User: How can a small helical binder grip a surface that mixes greasy side chains with many acidic ones? The target is a DUF1877 family protein from Streptomyces.

Target: MSLYFHLRAVPPSALRNSANWLQRLFEDDWDTVRERMDRHREEVLDTTYLDQHALYGPAADVVLGGTSVPPFLLLTAAQVARVSTFLQATDFESLWQKARDDLLADYGGPDAEPELHALFAAAHRDLAAFYARTTEYGDAVVKCLLR

Starting binder: SELSRAYKLLRAIRREAGPEDIGVVVVFKRVLRDRDLMRRFARAIRSGSVESILDFVREVVEQYGIRSLERIEEFIRRNFEEGGPLYDLFRRLR

Predicted starting complex, target first:
Amino acid sequence: MSLYFHLRAVPPSALRNSANWLQRLFEDDWDTVRERMDRHREEVLDTTYLDQHALYGPAADVVLGGTSVPPFLLLTAAQVARVSTFLQATDFESLWQKARDDLLADYGGPDAEPELHALFAAAHRDLAAFYARTTEYGDAVVKCLLR
Amino acid sequence: SELSRAYKLLRAIRREAGPEDIGVVVVFKRVLRDRDLMRRFARAIRSGSVESILDFVREVVEQYGIRSLERIEEFIRRNFEEGGPLYDLFRRLR
Repeated sequence: MSLYFHLRAVPPSALRNSANWLQRLFEDDWDTVRERMDRHREEVLDTTYLDQHALYGPAADVVLGGTSVPPFLLLTAAQVARVSTFLQATDFESLWQKARDDLLADYGGPDAEPELHALFAAAHRDLAAFYARTTEYGDAVVKCLLR
Repeated sequence: SELSRAYKLLRAIRREAGPEDIGVVVVFKRVLRDRDLMRRFARAIRSGSVESILDFVREVVEQYGIRSLERIEEFIRRNFEEGGPLYDLFRRLR
């Protein structure tokens, strides 16, 4: 069973809503979700999201953290800005080189490297763009763990 | 709608894919973000056979130079054929 996160940029006031209200943020059809992803207002991360925790090391709590309201993690606008600052300052290729041997062992060995590198690099770029745009708008983030 | 059903199956595929299925993740990450690919995936679902899904995946693999075709085909057969975890969902959506 694989886990992935669905992230939505929201007005800060949205964080005060009930879990039932928050659940509805993640029930839109694909056309709506895709349109928001194109504008960096929503992001869908695959099973590699948790392994990006290992990639980011001690700072991973910044990227993966949030106030828990299961199945959600909530980030205030201030926390979002801190994530964006971290991602902008990150030297992804340096982190990749440190983590690559361990990640390749989990994902099918050296033959998988071009695809795995591309996937992790794209995930990093997508997260960076999402958090930068969200910071620009002064917004908060709701993450939903999807099974 | 046709695209809503394709999206539902796509989400189920992503839940079943593990670390050994990196090629599947790569294929369906591209489908998730590309309207033309999602429409083609929806048409493959409507055709109703596992072979239609395999043909679609082969096209994406060729288009993007993905190396893991054999593992991707194994994943599709394992999950979509009778006895697989996506068999019933696939039958309902086609």

Advisor: It has to cover nonpolar patches while leaving charges paired or in water. All structures and binding changes here are computed predictions, not measurements. Each variant builds on the best design so far, the template.

User: Binder Arg11 has no steady contact, while Ile22 rests against target Tyr107, Leu116 and Leu119. Suppose R11T/I22N were introduced. What would happen?

Advisor: Predicted binding weakens sharply, and no reliable complex emerges. A polar amide probably suits that hydrophobic patch poorly, though Thr11 may contribute.

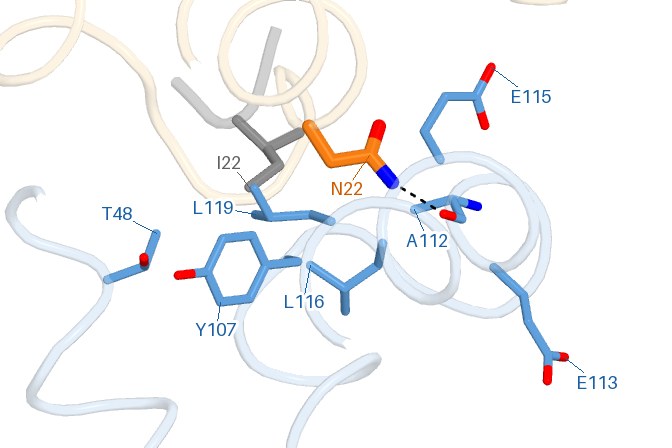
I22N near target Tyr107, Leu116 and Leu119, with the old side chain gray, the new one orange and target residues blue. Here and below, any dashes link polar atoms that lie close in one sampled model; the text follows the consensus of the predictions, so the two can differ.

User: Binder Gly23 has no steady partner, and Arg67 makes a backbone hydrogen bond to target Glu115. G23A/R67E: keep or toss?

Advisor: Toss; predicted binding worsens. Ala23 finds no partner, and Glu67 only grazes target Glu115, plausibly because the two acids repel.

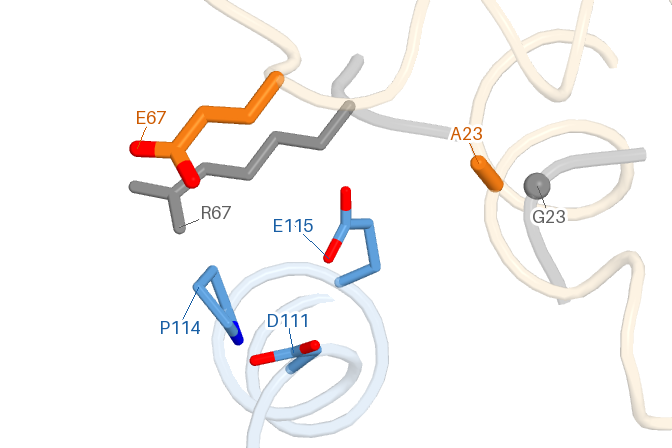
R67E and G23A with target Asp111, Pro114 and Glu115.

User: Binder Leu3 touches target Trp30, and Arg15 hydrogen-bonds to target Ser2 and Arg147. Should I expect L3Q/R15M to boost binding?

Advisor: No, expect a decline. Gln3 hardly reaches Trp30, and Met15 lies against target Met1 and Ser2 without those hydrogen bonds. Either loss could matter.

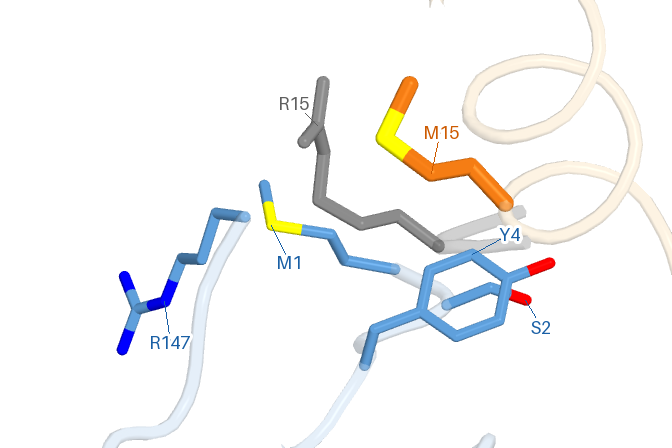
R15M with target Met1, Ser2 and Arg147.

User: Binder Tyr7 leans on target Trp30, while Val26 has no lasting contact. Would Y7N/V26L disrupt binding?

Advisor: Yes, severe disruption is predicted, with no dependable bound structure. Small, polar asparagine probably cannot cover the tryptophan as a ring does, but the substitutions are not separated.

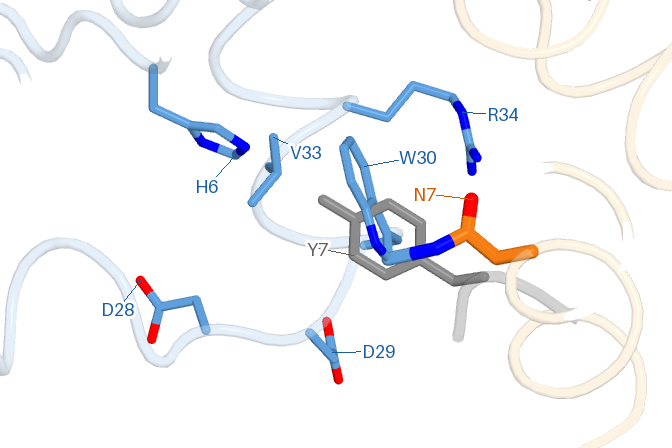
Y7N with target Trp30 and Val33.

User: Binder Tyr7 and Met38 both touch target Trp30. What would happen with Y7F/M38I?

Advisor: Predicted binding falls steeply, and the binder's placement is uncertain. The missing hydroxyl or the stiffer, branched isoleucine might spoil the fit around Trp30.

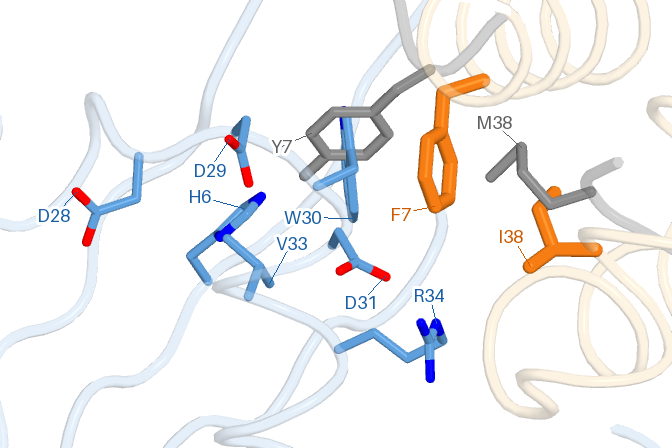
Y7F and M38I with target Trp30, Val33 and Arg34.

User: Binder Val25 meets target Asp46 and Leu119, while Glu20 and Val26 lack steady partners. E20K/V25L/V26L: keep or toss?

Advisor: Keep; predicted binding improves, making this the template. Leu25 stays on target Leu119, Leu26 reaches Glu115 and Leu119, and Lys20 brushes Asp106, although binder Arg15 loses hydrogen bonds. Longer nonpolar side chains and a more complementary charge may both help.

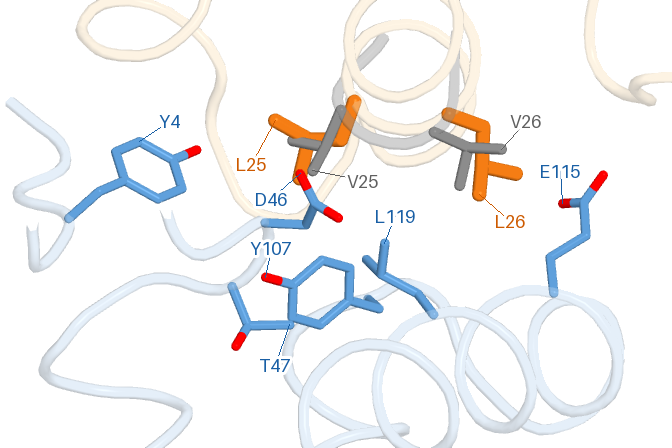
V25L and V26L with target Asp46, Glu115 and Leu119.

User: Binder Ser4 grazes target Asp29. Binder Arg14 forms a salt bridge with target Asp46 and hydrogen-bonds to the Leu45 backbone. Should I expect a boost from S4N/R14K?

Advisor: Yes, a boost is predicted, and both carry forward. Asn4 sits against target Asp29 and hydrogen-bonds to the Trp30 backbone, while Lys14 keeps only the salt bridge. Asparagine's longer reach is a plausible reason, though it is not tested alone.

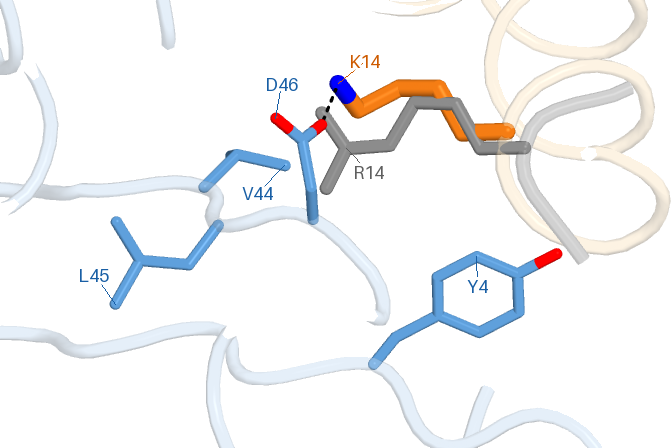
R14K with target Leu45 and Asp46.

User: Binder Leu3 covers part of target Trp30, and Lys29 pairs with target Asp126. Would L3A/K29I disrupt binding?

Advisor: Yes, predicted binding drops greatly. Ala3 scarcely reaches Trp30, and Ile29 lies against target Asp46 with no charge to offer. Binder Leu32 and Arg35 also lose polar contacts, so the damage may be spread out.

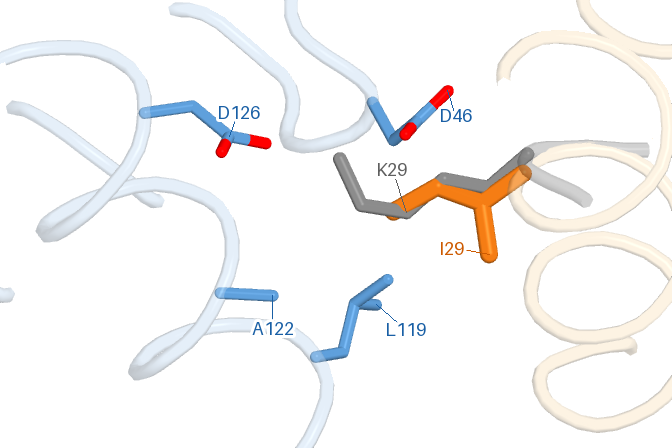
K29I with target Asp46 and Asp126.

User: Binder Pro19 rests on target Tyr107, and Met38 on target Trp30. Suppose P19Y/M38Y were introduced?

Advisor: Modelled binding becomes much weaker. Both tyrosines keep those partners, and Tyr19 adds a hydrogen bond to target Asp51. However, binder Leu3 leaves Trp30, and binder Lys14 and Arg35 lose salt bridges, suggesting that the bulky rings shift the interface.

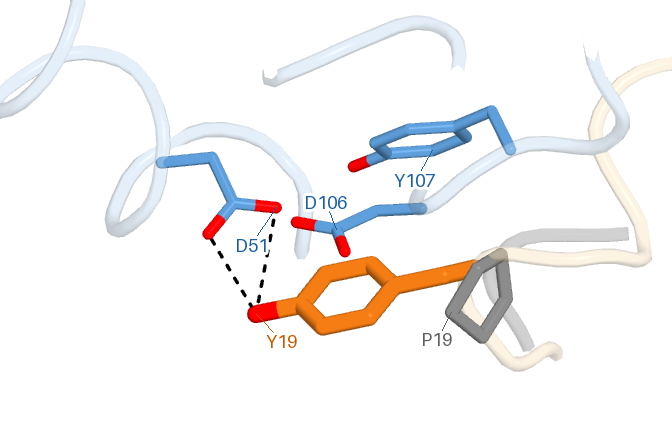
P19Y with target Asp51 and Tyr107.

User: Binder Tyr7 contacts target Trp30, while Arg15 now only skims target Thr47 and Arg147. Y7K/R15W: keep or toss?

Advisor: Toss; predicted binding is far worse, with no trustworthy arrangement to inspect. Lysine may be a poor substitute for the ring, and the added tryptophan may not fit.

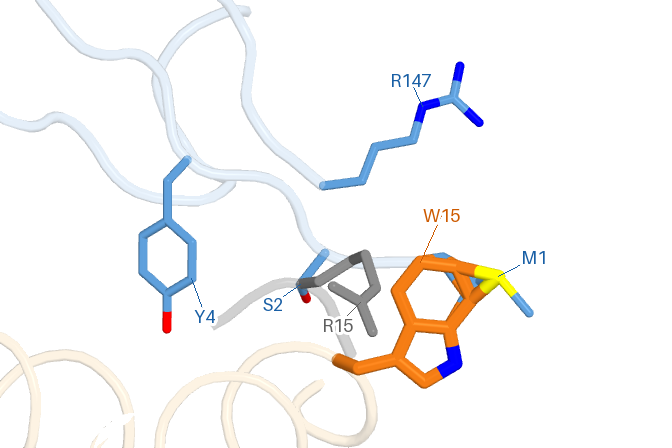
R15W with target Ser2, Tyr4 and Arg147.

User: With binder Tyr7 on target Trp30 and Leu25 on target Leu119, should I expect Y7G/L25I to help?

Advisor: No, expect a large decline. Ile25 touches target Asp46 and Leu119, but Gly7 offers Trp30 only a backbone hydrogen bond, and binder Leu3 and Arg35 slip off that ring. Glycine probably leaves a gap and may loosen the first helix.

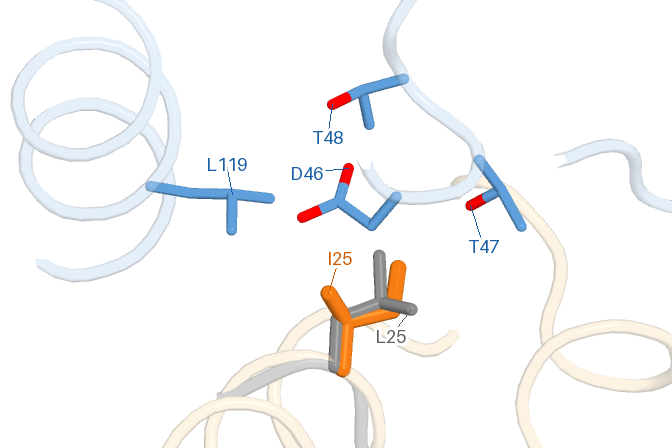
L25I with target Asp46 and Leu119.

User: Binder Arg33 touches target Met37 and pairs with Glu43 and Asp126. Binder Ile66 grazes target Glu115, to which Arg67 makes its backbone bond. Would R33K/I66L/R67Y disrupt binding?

Advisor: Yes, predicted binding weakens. Those contacts survive and Tyr67 adds target Pro114, so the cause may lie elsewhere: binder Leu32 loses its backbone bond to target Trp30, and binder Arg35 trades target Asp31 for Asp38.

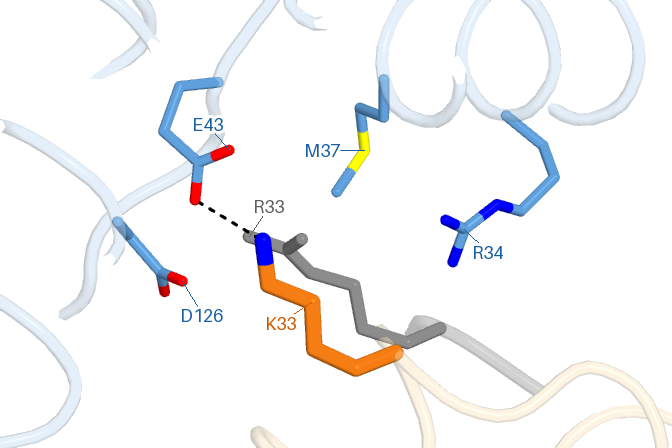
R33K with target Met37, Glu43 and Asp126.

User: Binder Ala17 brushes target Thr47, and Leu26 meets target Glu115 and Leu119. Binder Arg35 lies on target Trp30 and pairs with Asp31, close to the like-charged Arg34. What would A17K/L26I/R35N do?

Advisor: It is expected to weaken binding. Lys17 hydrogen-bonds to target Tyr4, but Ile26 loses Leu119, and Asn35 touches only Arg34. The lost packing and salt bridge probably outweigh any relief from repulsion.

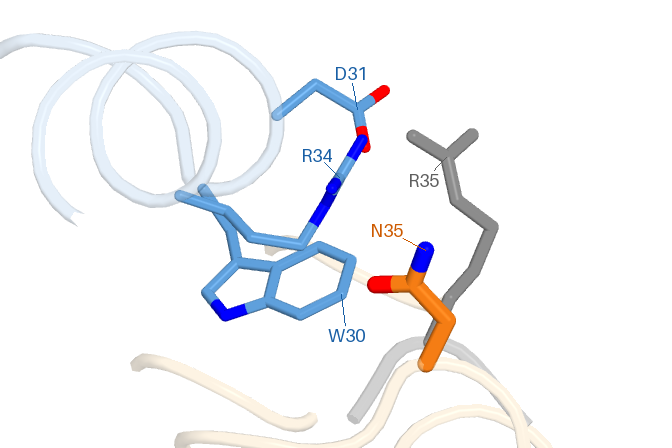
R35N with target Trp30, Asp31 and Arg34.

User: Binder Tyr7 touches target Trp30, and Ala12 has no steady partner. Binder Leu32 bonds to Trp30 through its backbone and nestles against target Met37 and Val44. Y7F/A12S/L32M: keep or toss?

Advisor: Toss; modelled binding worsens. Phe7 stays on Trp30, and Ser12 remains unengaged. Met32 keeps the bond and Met37 but shifts from Val44 toward Trp30, perhaps a poorer fit. The missing hydroxyl could also matter.

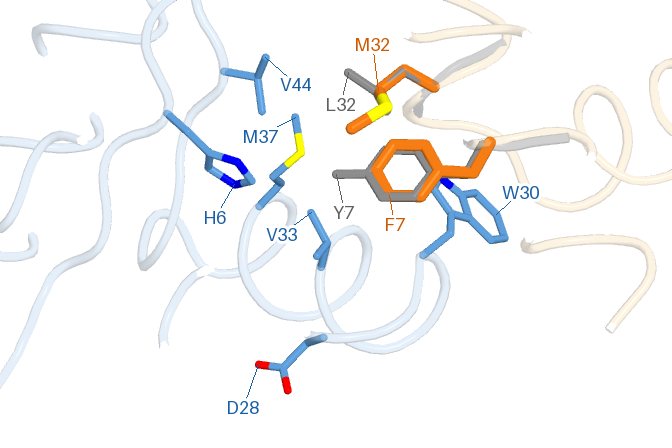
L32M and Y7F with target Trp30, Met37 and Val44.

User: Binder Tyr7 and Arg35 both contact target Trp30, and Arg35 pairs with target Asp31. Should I expect Y7I/R35L to boost binding?

Advisor: No, expect a steep decline. Both new residues touch Trp30, and Leu35 also meets target Arg34, but the Asp31 salt bridge is gone. Nonpolar contact alone seems insufficient here.

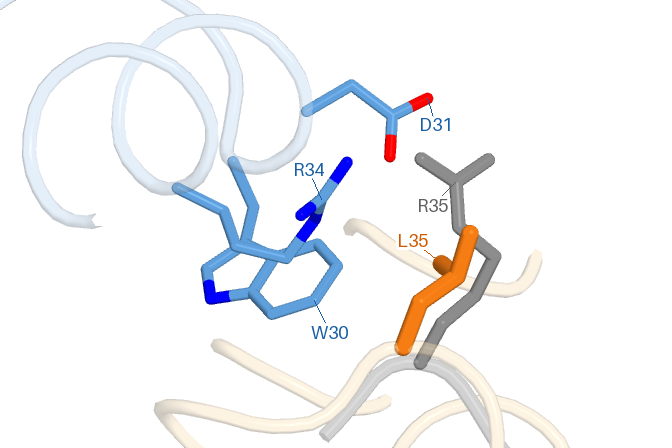
R35L with target Trp30, Asp31 and Arg34.

User: Binder Arg15 skims target Thr47 and Arg147, Leu32 contacts target Trp30, Met37 and Val44, and Arg35 holds target Trp30 and Asp31. Would R15K/L32F/R35N disrupt binding?

Advisor: Yes, a large loss is predicted. Lys15 hydrogen-bonds to the target Arg147 backbone, and Asn35 to target Arg34. These apparently cannot replace Arg35's contacts or the backbone bond to Trp30, which Phe32 lacks despite keeping the same neighbors.

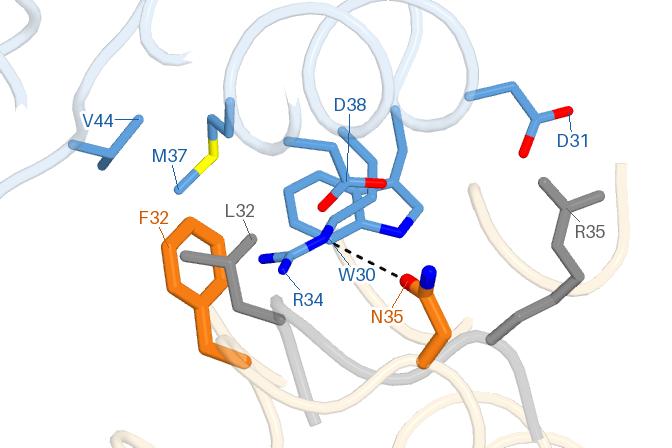
L32F and R35N with target Trp30, Arg34, Met37 and Val44.

User: Binder Tyr7 sits on target Trp30, and Arg33 engages target Met37, Glu43 and Asp126. Suppose Y7F/R33K were introduced?

Advisor: Predicted binding weakens. Both keep their partners and Phe7 adds target Val33, so local contacts do not explain it. As in the earlier Lys33 variant, binder Leu32 and Arg35 lose their bonds to target Trp30 and Asp31, hinting at a shifted fit.

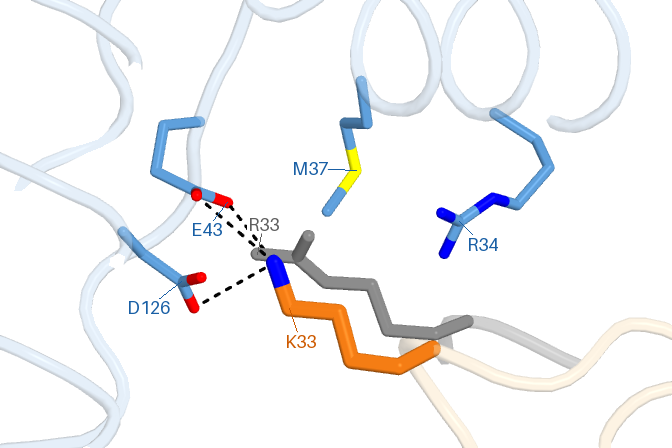
R33K with target Arg34, Met37, Glu43 and Asp126.

User: Binder Lys14 pairs with target Asp46, and Lys29 with target Asp126. K14L/K29R: keep or toss?

Advisor: Keep; predicted binding improves. Leu14 only brushes the target around Asp46 and Leu146. Arg29 leaves Asp126 to take over the Asp46 salt bridge, while lying against target Leu119 and hydrogen-bonding to its backbone. Arginine's broad charged group may help by linking these sites, though the gain belongs to the pair.

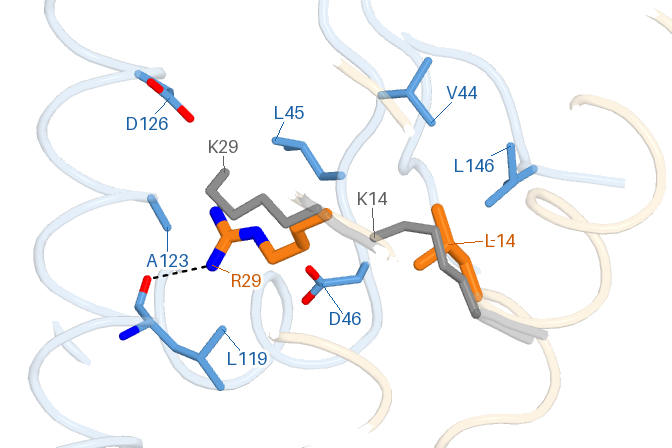
K29R and K14L with target Asp46, Leu119 and Leu146.

User: Which design comes out best?

Advisor: That last variant, which carries S4N/R14L/E20K/V25L/V26L/K29R relative to the start. It is predicted to bind far better, with a confidently modelled interface.

Final binder: SELNRAYKLLRAILREAGPKDIGVLLVFRRVLRDRDLMRRFARAIRSGSVESILDFVREVVEQYGIRSLERIEEFIRRNFEEGGPLYDLFRRLR

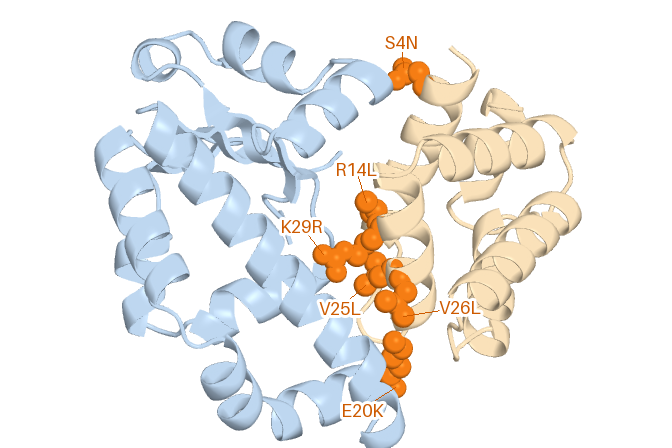
The final complex, with the target pale blue, the binder pale orange and side chains that differ from the start as orange spheres.

User: What does this target want from a binder?

Advisor: The predictions favor covering two hydrophobic areas. Target Trp30 is surrounded by binder Leu3, Tyr7, Arg35 and Met38, with hydrogen bonds from Asn4 and the backbone of Leu32, whose side chain meets target Met37 and Val44. The target's Tyr107, Leu116 and Leu119 patch suits aliphatic residues: binder Pro19, Ile22, Leu25 and Leu26. Around these areas, binder arginines at 29, 33 and 35 pair with target Asp46, Glu43 and Asp31, respectively.

The predictions disfavor replacing binder Tyr7, making the nonpolar contacts small or polar, adding rings at 19, 32 or 38, removing the charge at 29 or 35, and placing an acid at 67. Because every variant combines substitutions, these preferences for single positions remain inferences.